Designing an antibody Fv against a DUF5659 domain-containing protein

The target is a DUF5659 domain-containing protein from an Ignavibacteriota bacterium, possibly just one domain of it. Its site centers on a strand, flanked by loops and helices, and includes a stretch near the N terminus.

Target sequence: MIQQKQFYENKDFYLSAFLMASGLDLVEHRRQGPISVFRFIKNNELINLVDQYYTDSGWVKPMRYSTYIRTLKSILHNALSESKSENYYVKQNQKGNLSRG

Starting antibody: VH: EVQLQESGPSLVKPSQTLSLTCSVTGDSITNIAWSWIRKFPGNKLEYMGYISLTGRTRYHPSLKSRISITRDTSKNQYYLQLNSVTTEDTATYYCARFNLDYWGQGTSVTVSS VL: DIVLTQSPATLSVTPGDSVSLSCRASQSVSDNLHWYQQKSHESPRLLIKYADELESGIPSRFSGSGSGTDFTLSINSVETEDFGMYFCQQNDQFPYTFGGGTKLEIK

In silico complex, binder last:
């Protein structure tokens, strides 16, 4: 039996908002090109909530879900702003760095 | 390259509050969670807690009544506050990225009269 | 809390010896067990993550094995720079905990 890693990774924005609204901590967010990857601490509670989400049996208070959707959008906007700035700098570095690599 | 640096007083009197700063470069404190760890005399390491991307915190149960981890995202810094210290809080304090793959150099704190 | 018990407490060896350090968890931590080296006046350095994955930049003479409750760090042909403290650490369940350490010292 393969032992599970400490983290649960996913790219599902609305699942991630559901997990946060259910009280779980988002511990890492990274962009991989145009896609965001969200990391949570993996435990039995998370596994059950993920199953509930995808079997459409999960429950969340409406205002709480809306709050975390907005929180995640803010995180994504900050990462997107960094990505645009980074893309500019990477583009300039890429012109100088491409031939060395 | 990710670098962390602790700063703060090296001597604190009993019953006072220990306050430390971790300055982070090479990564954003809004991308991943960040930790505080301490090492007591005698080589005992204790994971004190972390602060998540959204500012939510989780603390070692034995410290929950005295510990506060906060952050200032505009400075890319996060902080440890430990209230009502005793000589048993004498330790080297480290900040570290959540994966514990990058650590600060550590700062020695002595609690003494 | 998950207790990590490391043995032996001290291991005295000659450079060139091969050694194994033990870490036992009080309950299963799956493969969420990591190994650190700490030399005098330095911060801990990650050696092995997830029981058996060698961290980038760590010499191949270091290796890890085990899962569940019994873990081993092996050093094939100890070098003089390897002397110091070794800690195991689990992040399977909060609070995350460290073992008491094994001191590797020159005989």
């Amino acid at each position: 039996m393969i032992q599970q890693k400490q983290f649960y990774e996913n790219k599902d924005f609305y699942l991630s908002a559901f997990l946060m609204a259910s009280g779980l901590d988002l511990v890492e967010h990274r962009r991989q090109g145009p896609i965001s990857v969200f990391r949570f601490i993996k435990n039995n509670e998370l596994i059950n909530l993920v199953d509930q989400y995808y079997t459409d049996s999960g429950w969340v208070k409406p205002m709480r879900y809306s709050t975390y959707i907005r929180t995640l959008k803010s995180i994504l906007h900050n990462a997107l702003s960094e990505s645009k700035s980074e893309n500019y700098y990477v583009k300039q570095n890429q012109k100088g760095n491409l031939s060395r690599g | 390259e990710v670098q962390l640096q602790e700063s703060g007083p090296s001597l604190v009197k009993p019953s006072q509050t220990l306050s430390l700063t971790c300055s982070v470069t090479g990564d954003s404190i809004t991308n991943i969670a960040w930790s505080w760890i301490r090492k007591f005399p005698g080589n005992k390491l204790e994971y004190m807690g972390y602060i998540s991307l959204t500012g939510r915190t989780r603390y070692h149960p034995s410290l929950k009544s005295r510990i506060s981890i906060t952050r200032d995202t505009s400075k890319n810094q996060y902080y440890l506050q430990l209230n009502s210290v005793t000589t048993e809080d004498t330790a080297t304090y480290y900040c570290a990225r959540f994966n514990l793959d990058y650590w600060g150099q550590g700062t020695s704190v002595t609690v003494s009269s | 809390d998950i207790v990590l018990t490391q043995s032996p407490a001290t291991l005295s060896v000659t450079p060139g010896d091969s050694v194994s350090l033990s870490c036992r968890a009080s309950q299963s931590v799956s493969d969420n067990l990591h190994w650190y080296q700490q030399k005098s006046h330095e911060s801990p350095r990650l050696l092995i993550k997830y029981a058996d994955e060698l961290e980038s930049g760590i010499p191949s003479r270091f290796s890890g094995s085990g899962s569940g409750t019994d873990f081993t760090l092996s050093i094939n042909s100890v070098e003089t720079e390897d002397f110091g403290m070794y800690f195991c650490q689990q992040n399977d369940q909060f609070p995350y905990t460290f073992g008491g350490g094994t001191k590797l010292e020159i005989k």

All effects on binding described here come from computed structures, not from experiments. Numbering is sequential along each chain. Antibody residues are marked VH or VL, and unmarked residues are the target's. Each mutant is compared with its parent, the best design so far.

1. What follows from changing VL D to E at position 31 and VL N to S at position 91? The aspartate forms a salt bridge with K5, while the asparagine hydrogen-bonds to Q6 and rests against it. Predicted affinity increases, and this mutant becomes the parent. VL S91 keeps both interactions, and VL E31 adds packing against K5 to the salt bridge. Glutamate's longer reach may help, though neither change is tested alone.

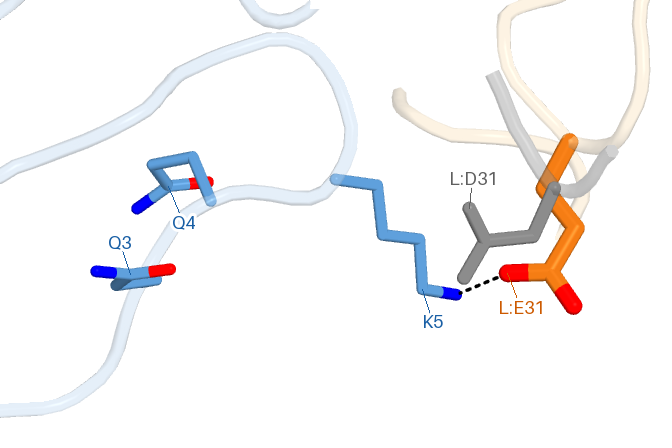
VL D to E at position 31, with the old side chain gray, the new one orange, and target Q3, Q4 and K5 blue. Only one of the repeated predictions is pictured each time, with dashes for its possible hydrogen bonds; the description keeps to bonds found in a majority of the models.

2. VH S52 grazes D25 and L26, and VL S91 hydrogen-bonds to Q6. How do VH S to W at position 52 and VL S to Q at position 91 fare together? The mutant comes out far behind in the prediction. VH W52 lies against D25, but VL Q91 hardly reaches Q6. VH A33 also loses its packing with V27, and VH R56 its bond to the G23 backbone. One or both larger side chains probably crowd the interface.

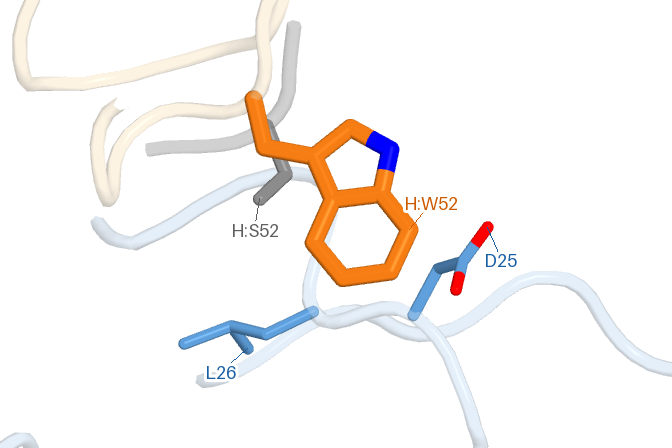
VH S to W at position 52, with D25 and L26.

3. Does VH N to S at position 31 matter, given this residue's backbone hydrogen bond with the H29 backbone? Predicted affinity is about unchanged, and the parent stays. Serine keeps the bond, which needs no particular side chain. New bonds from VH L53 and VH R56 to the target backbone bring no evident gain.

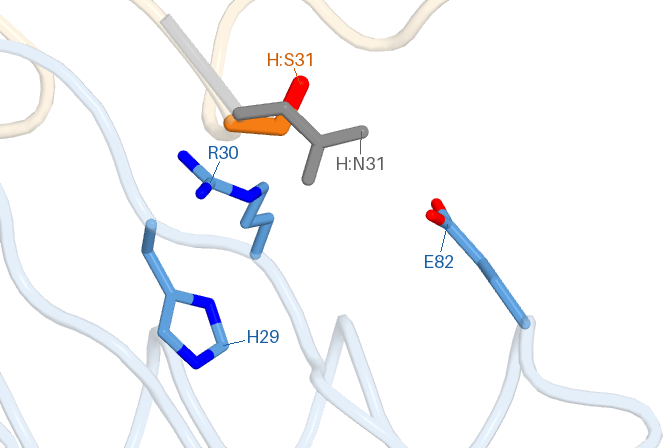
VH N to S at position 31, with H29, R30 and E82.

4. What about VH N to L at position 31, the same backbone partner of H29? The calculation disfavors it. The backbone bond survives, but the salt bridge from VH D27 to R30 disappears, as do close approaches between like charges. A branched hydrophobic side chain may unsettle this loop where a small polar one does not.

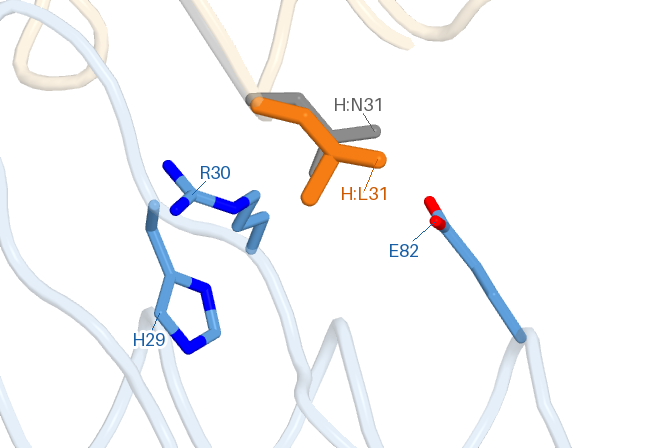
VH N to L at position 31, with H29, R30 and E82.

5. VH A33 nestles against V27 and pairs with its backbone. What does VH A to I at position 33 do? This mutant scores below the parent. Isoleucine retains both interactions, yet VL S91 loses its hydrogen bond to Q6. The extra bulk may nudge other parts of the interface out of alignment.

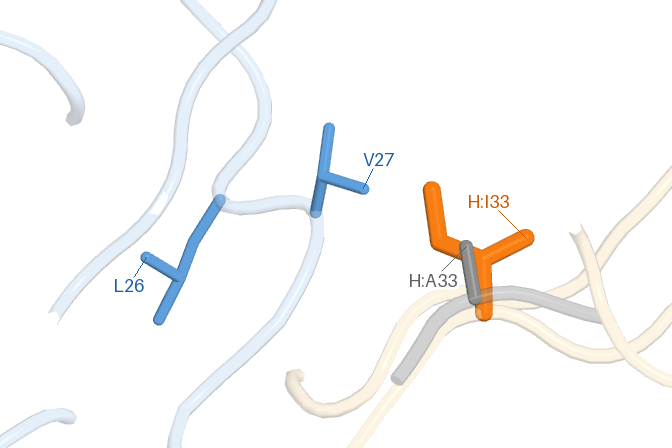
VH A to I at position 33, with L26 and V27.

6. How does VH Y to G at position 50 turn out, where tyrosine touches D25 and hydrogen-bonds to it? Predicted affinity decreases sharply. Glycine makes no lasting contact, and the antibody shifts on the target. VH R58 gains a salt bridge with D25, but contacts with V27, G23 and Q6 are lost. The tyrosine seems to help set the whole binding orientation.

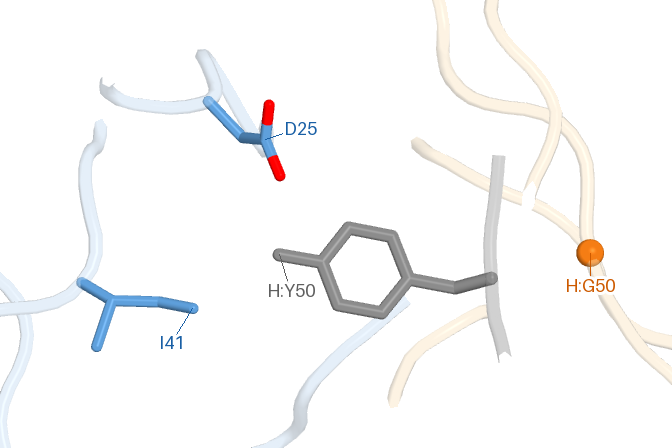
VH Y to G at position 50, with D25 and I41.

7. VH L53 lies along L26, V27, E28 and H29, while VH F98 meets F7, V27 and I41. What comes of VH L to D at position 53 with VH F to L at position 98? The pair is strongly disfavored by the calculation. The antibody cannot be placed reliably, so its new contacts are unknown. Either change could undermine hydrophobic packing, one by adding charge and the other by removing a ring.

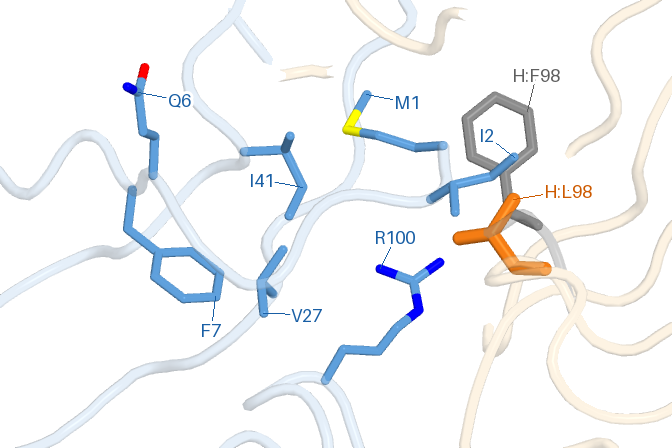
VH F to L at position 98, with target residues including F7, V27 and I41.

8. What if VL E to D at position 31 accompanies VL Y to R at position 96? The glutamate lies against K5 in a salt bridge, and the tyrosine only brushes Q6 and I41. The mutant comes out behind in the prediction. VL D31 scarcely meets K5 and VL R96 scarcely meets Q6, although VH S28 gains a hydrogen bond to E82. The shorter acid, the new positive charge or both could be responsible.

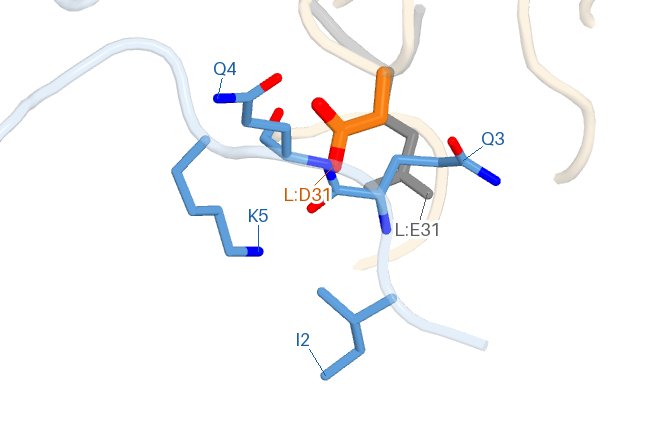
VL E to D at position 31, with I2, Q3, Q4 and K5.

9. How does VH L to D at position 53 fare alone, replacing the leucine that covers L26 through H29? It scores far below the parent. Again no dependable placement emerges, plausibly because burying a charge against this strand is costly. This change suffices for a loss like that of mutant 7, leaving the effect of VH L98 unresolved.

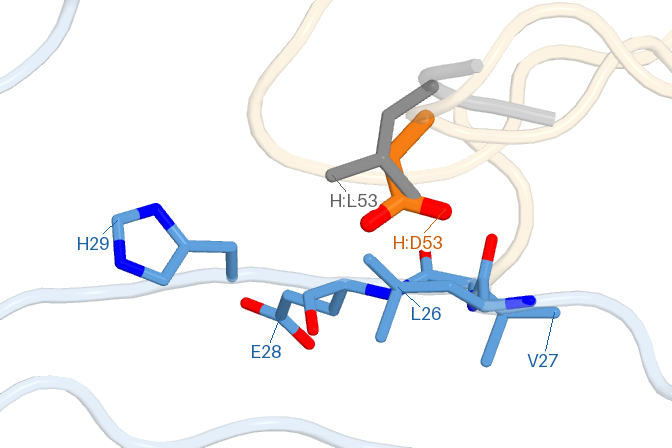
VH L to D at position 53, laid onto the parent's pose, with L26 through H29.

10. What happens with VH L to P at position 53 and VL Y to F at position 50? The leucine spans L26 through H29, and the tyrosine sits against K5 and Q6. Predicted affinity decreases greatly. VH P53 reaches only L26 and V27, whereas VL F50 adds F7 to its contacts and VL S91 gains a backbone hydrogen bond with Q6. Proline's reduced coverage and rigid backbone are the likelier cause, but the changes are not separated.

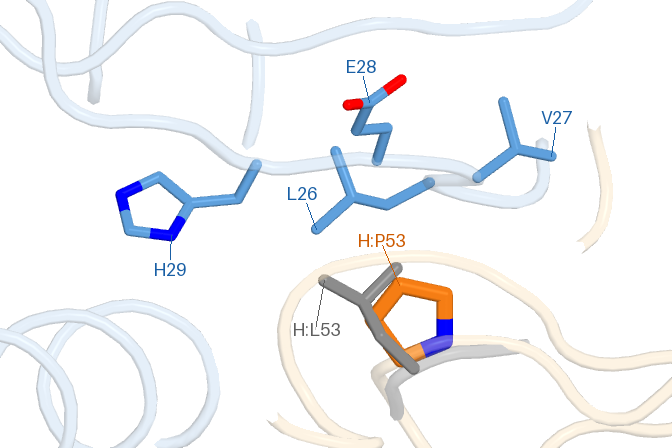
VH L to P at position 53, with L26 through H29.

11. VH Y to H at position 50 puts a different ring in place of the one contacting and hydrogen-bonding to D25. What is the result? The calculation disfavors it. Histidine holds no persistent target contact, though hydrogen bonds to L24 and Q6 appear elsewhere. Together with the larger loss for glycine, this suggests that both tyrosine's bulk and its reach to D25 count.

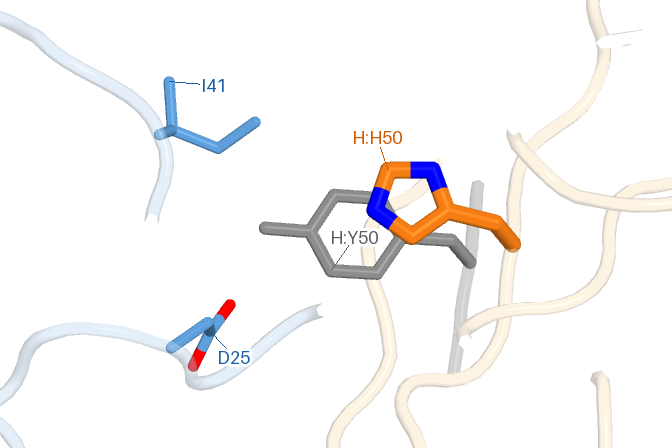
VH Y to H at position 50, with D25 and I41.

12. VH I29 has no regular contact with the target. What does VH I to L at position 29 bring? The mutant comes out ahead in the prediction and becomes the parent. Leucine also stays clear of the target, while VL N32 gains contact with K5. The contacts do not readily explain the result, though the loop's internal packing may improve.

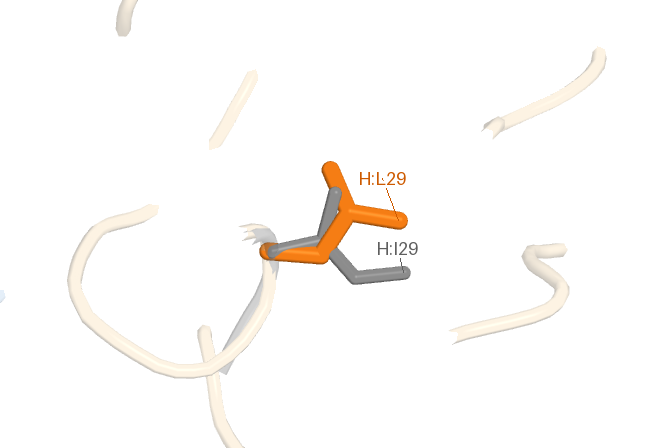
VH I to L at position 29, with no target residue near enough to draw.

13. How does this parent respond to VH N to S at position 31 plus VH R to K at position 58? The asparagine pairs with the H29 backbone, and the arginine lacks a stable target contact. The mutant scores level with the parent, and neither change is kept. VH S31 preserves the bond and VH K58 only skims D25, so the interface appears little altered.

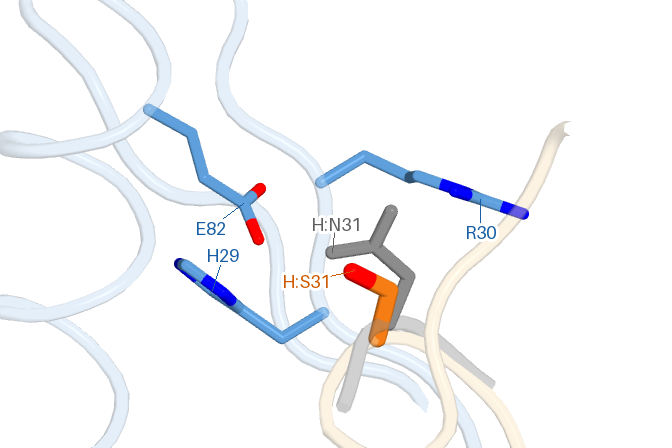
VH N to S at position 31, with H29, R30 and E82.

14. And VH N to S at position 31 alone in this parent, again opposite H29? Predicted affinity holds roughly steady, so the parent remains. The backbone bond persists, while VL N32 loses contact with K5. Serine and asparagine look interchangeable here.

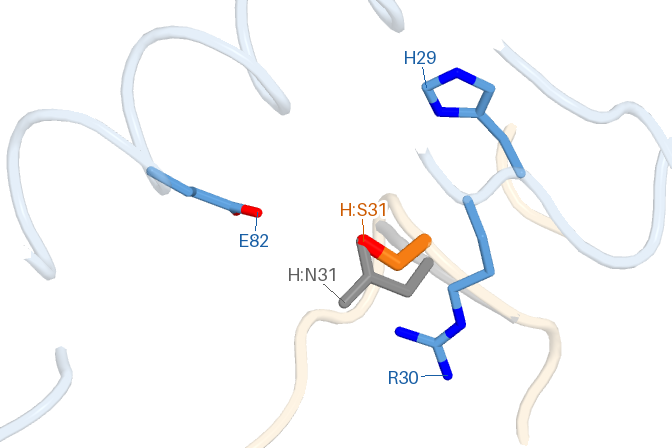
VH N to S at position 31, with H29, R30 and E82.

15. VH T54 rests against M20 and T71, while VL S30 has no lasting target contact. What follows from VH T to S at position 54 and VL S to N at position 30? The calculation favors the pair, and both are kept. VH S54 lightly touches M20, Y68 and T71, and VL N30 grazes Q3. VH S52 now presses against D25 and VH L53 pairs with the L26 backbone, though VL N32 leaves K5. Removing a methyl group may let the VH loop settle closer, but the credit cannot be assigned to either change.

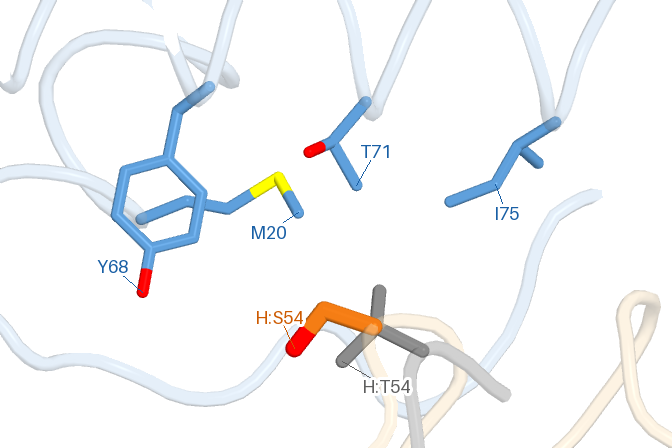
VH T to S at position 54, with M20, Y68, T71 and I75.

Mutant 15 is the best design overall, far ahead of the start in the prediction and with a confidently modelled interface. It carries VH L29, VH S54, VL N30, VL E31 and VL S91.

Final antibody: VH: EVQLQESGPSLVKPSQTLSLTCSVTGDSLTNIAWSWIRKFPGNKLEYMGYISLSGRTRYHPSLKSRISITRDTSKNQYYLQLNSVTTEDTATYYCARFNLDYWGQGTSVTVSS VL: DIVLTQSPATLSVTPGDSVSLSCRASQSVNENLHWYQQKSHESPRLLIKYADELESGIPSRFSGSGSGTDFTLSINSVETEDFGMYFCQQSDQFPYTFGGGTKLEIK

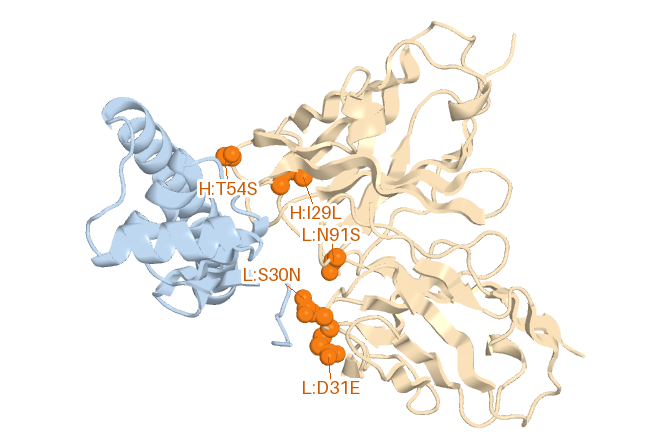
The final complex, with the target pale blue, the antibody pale orange, and side chains that differ from the start as orange spheres.

The predictions favor a binder that grips the target's backbone at L26, V27 and H29 through VH positions 53, 33 and 31. The preferred side chains are hydrophobic leucine at VH 53, small alanine at VH 33, and polar asparagine or serine at VH 31. D25 is served by tyrosine at VH 50 and arginine at VH 56, while VH F98 covers F7, V27 and I41, although the last two positions are never changed in isolation.

Around this core, the favored design sets acidic VH D27 and VL E53 against R30 and K5, and polar VL N32 and VL S91 against Q6. VL E31 ends up beside Q3, so its earlier salt bridge with K5 appears dispensable. The predictions argue against aspartate at VH 53, glycine or histidine at VH 50, and bulky hydrophobic residues at VH 31 or 33. Proline at VH 53, tryptophan at VH 52, glutamine at VL 91 and arginine at VL 96 are also suspect, on the weaker evidence of paired changes.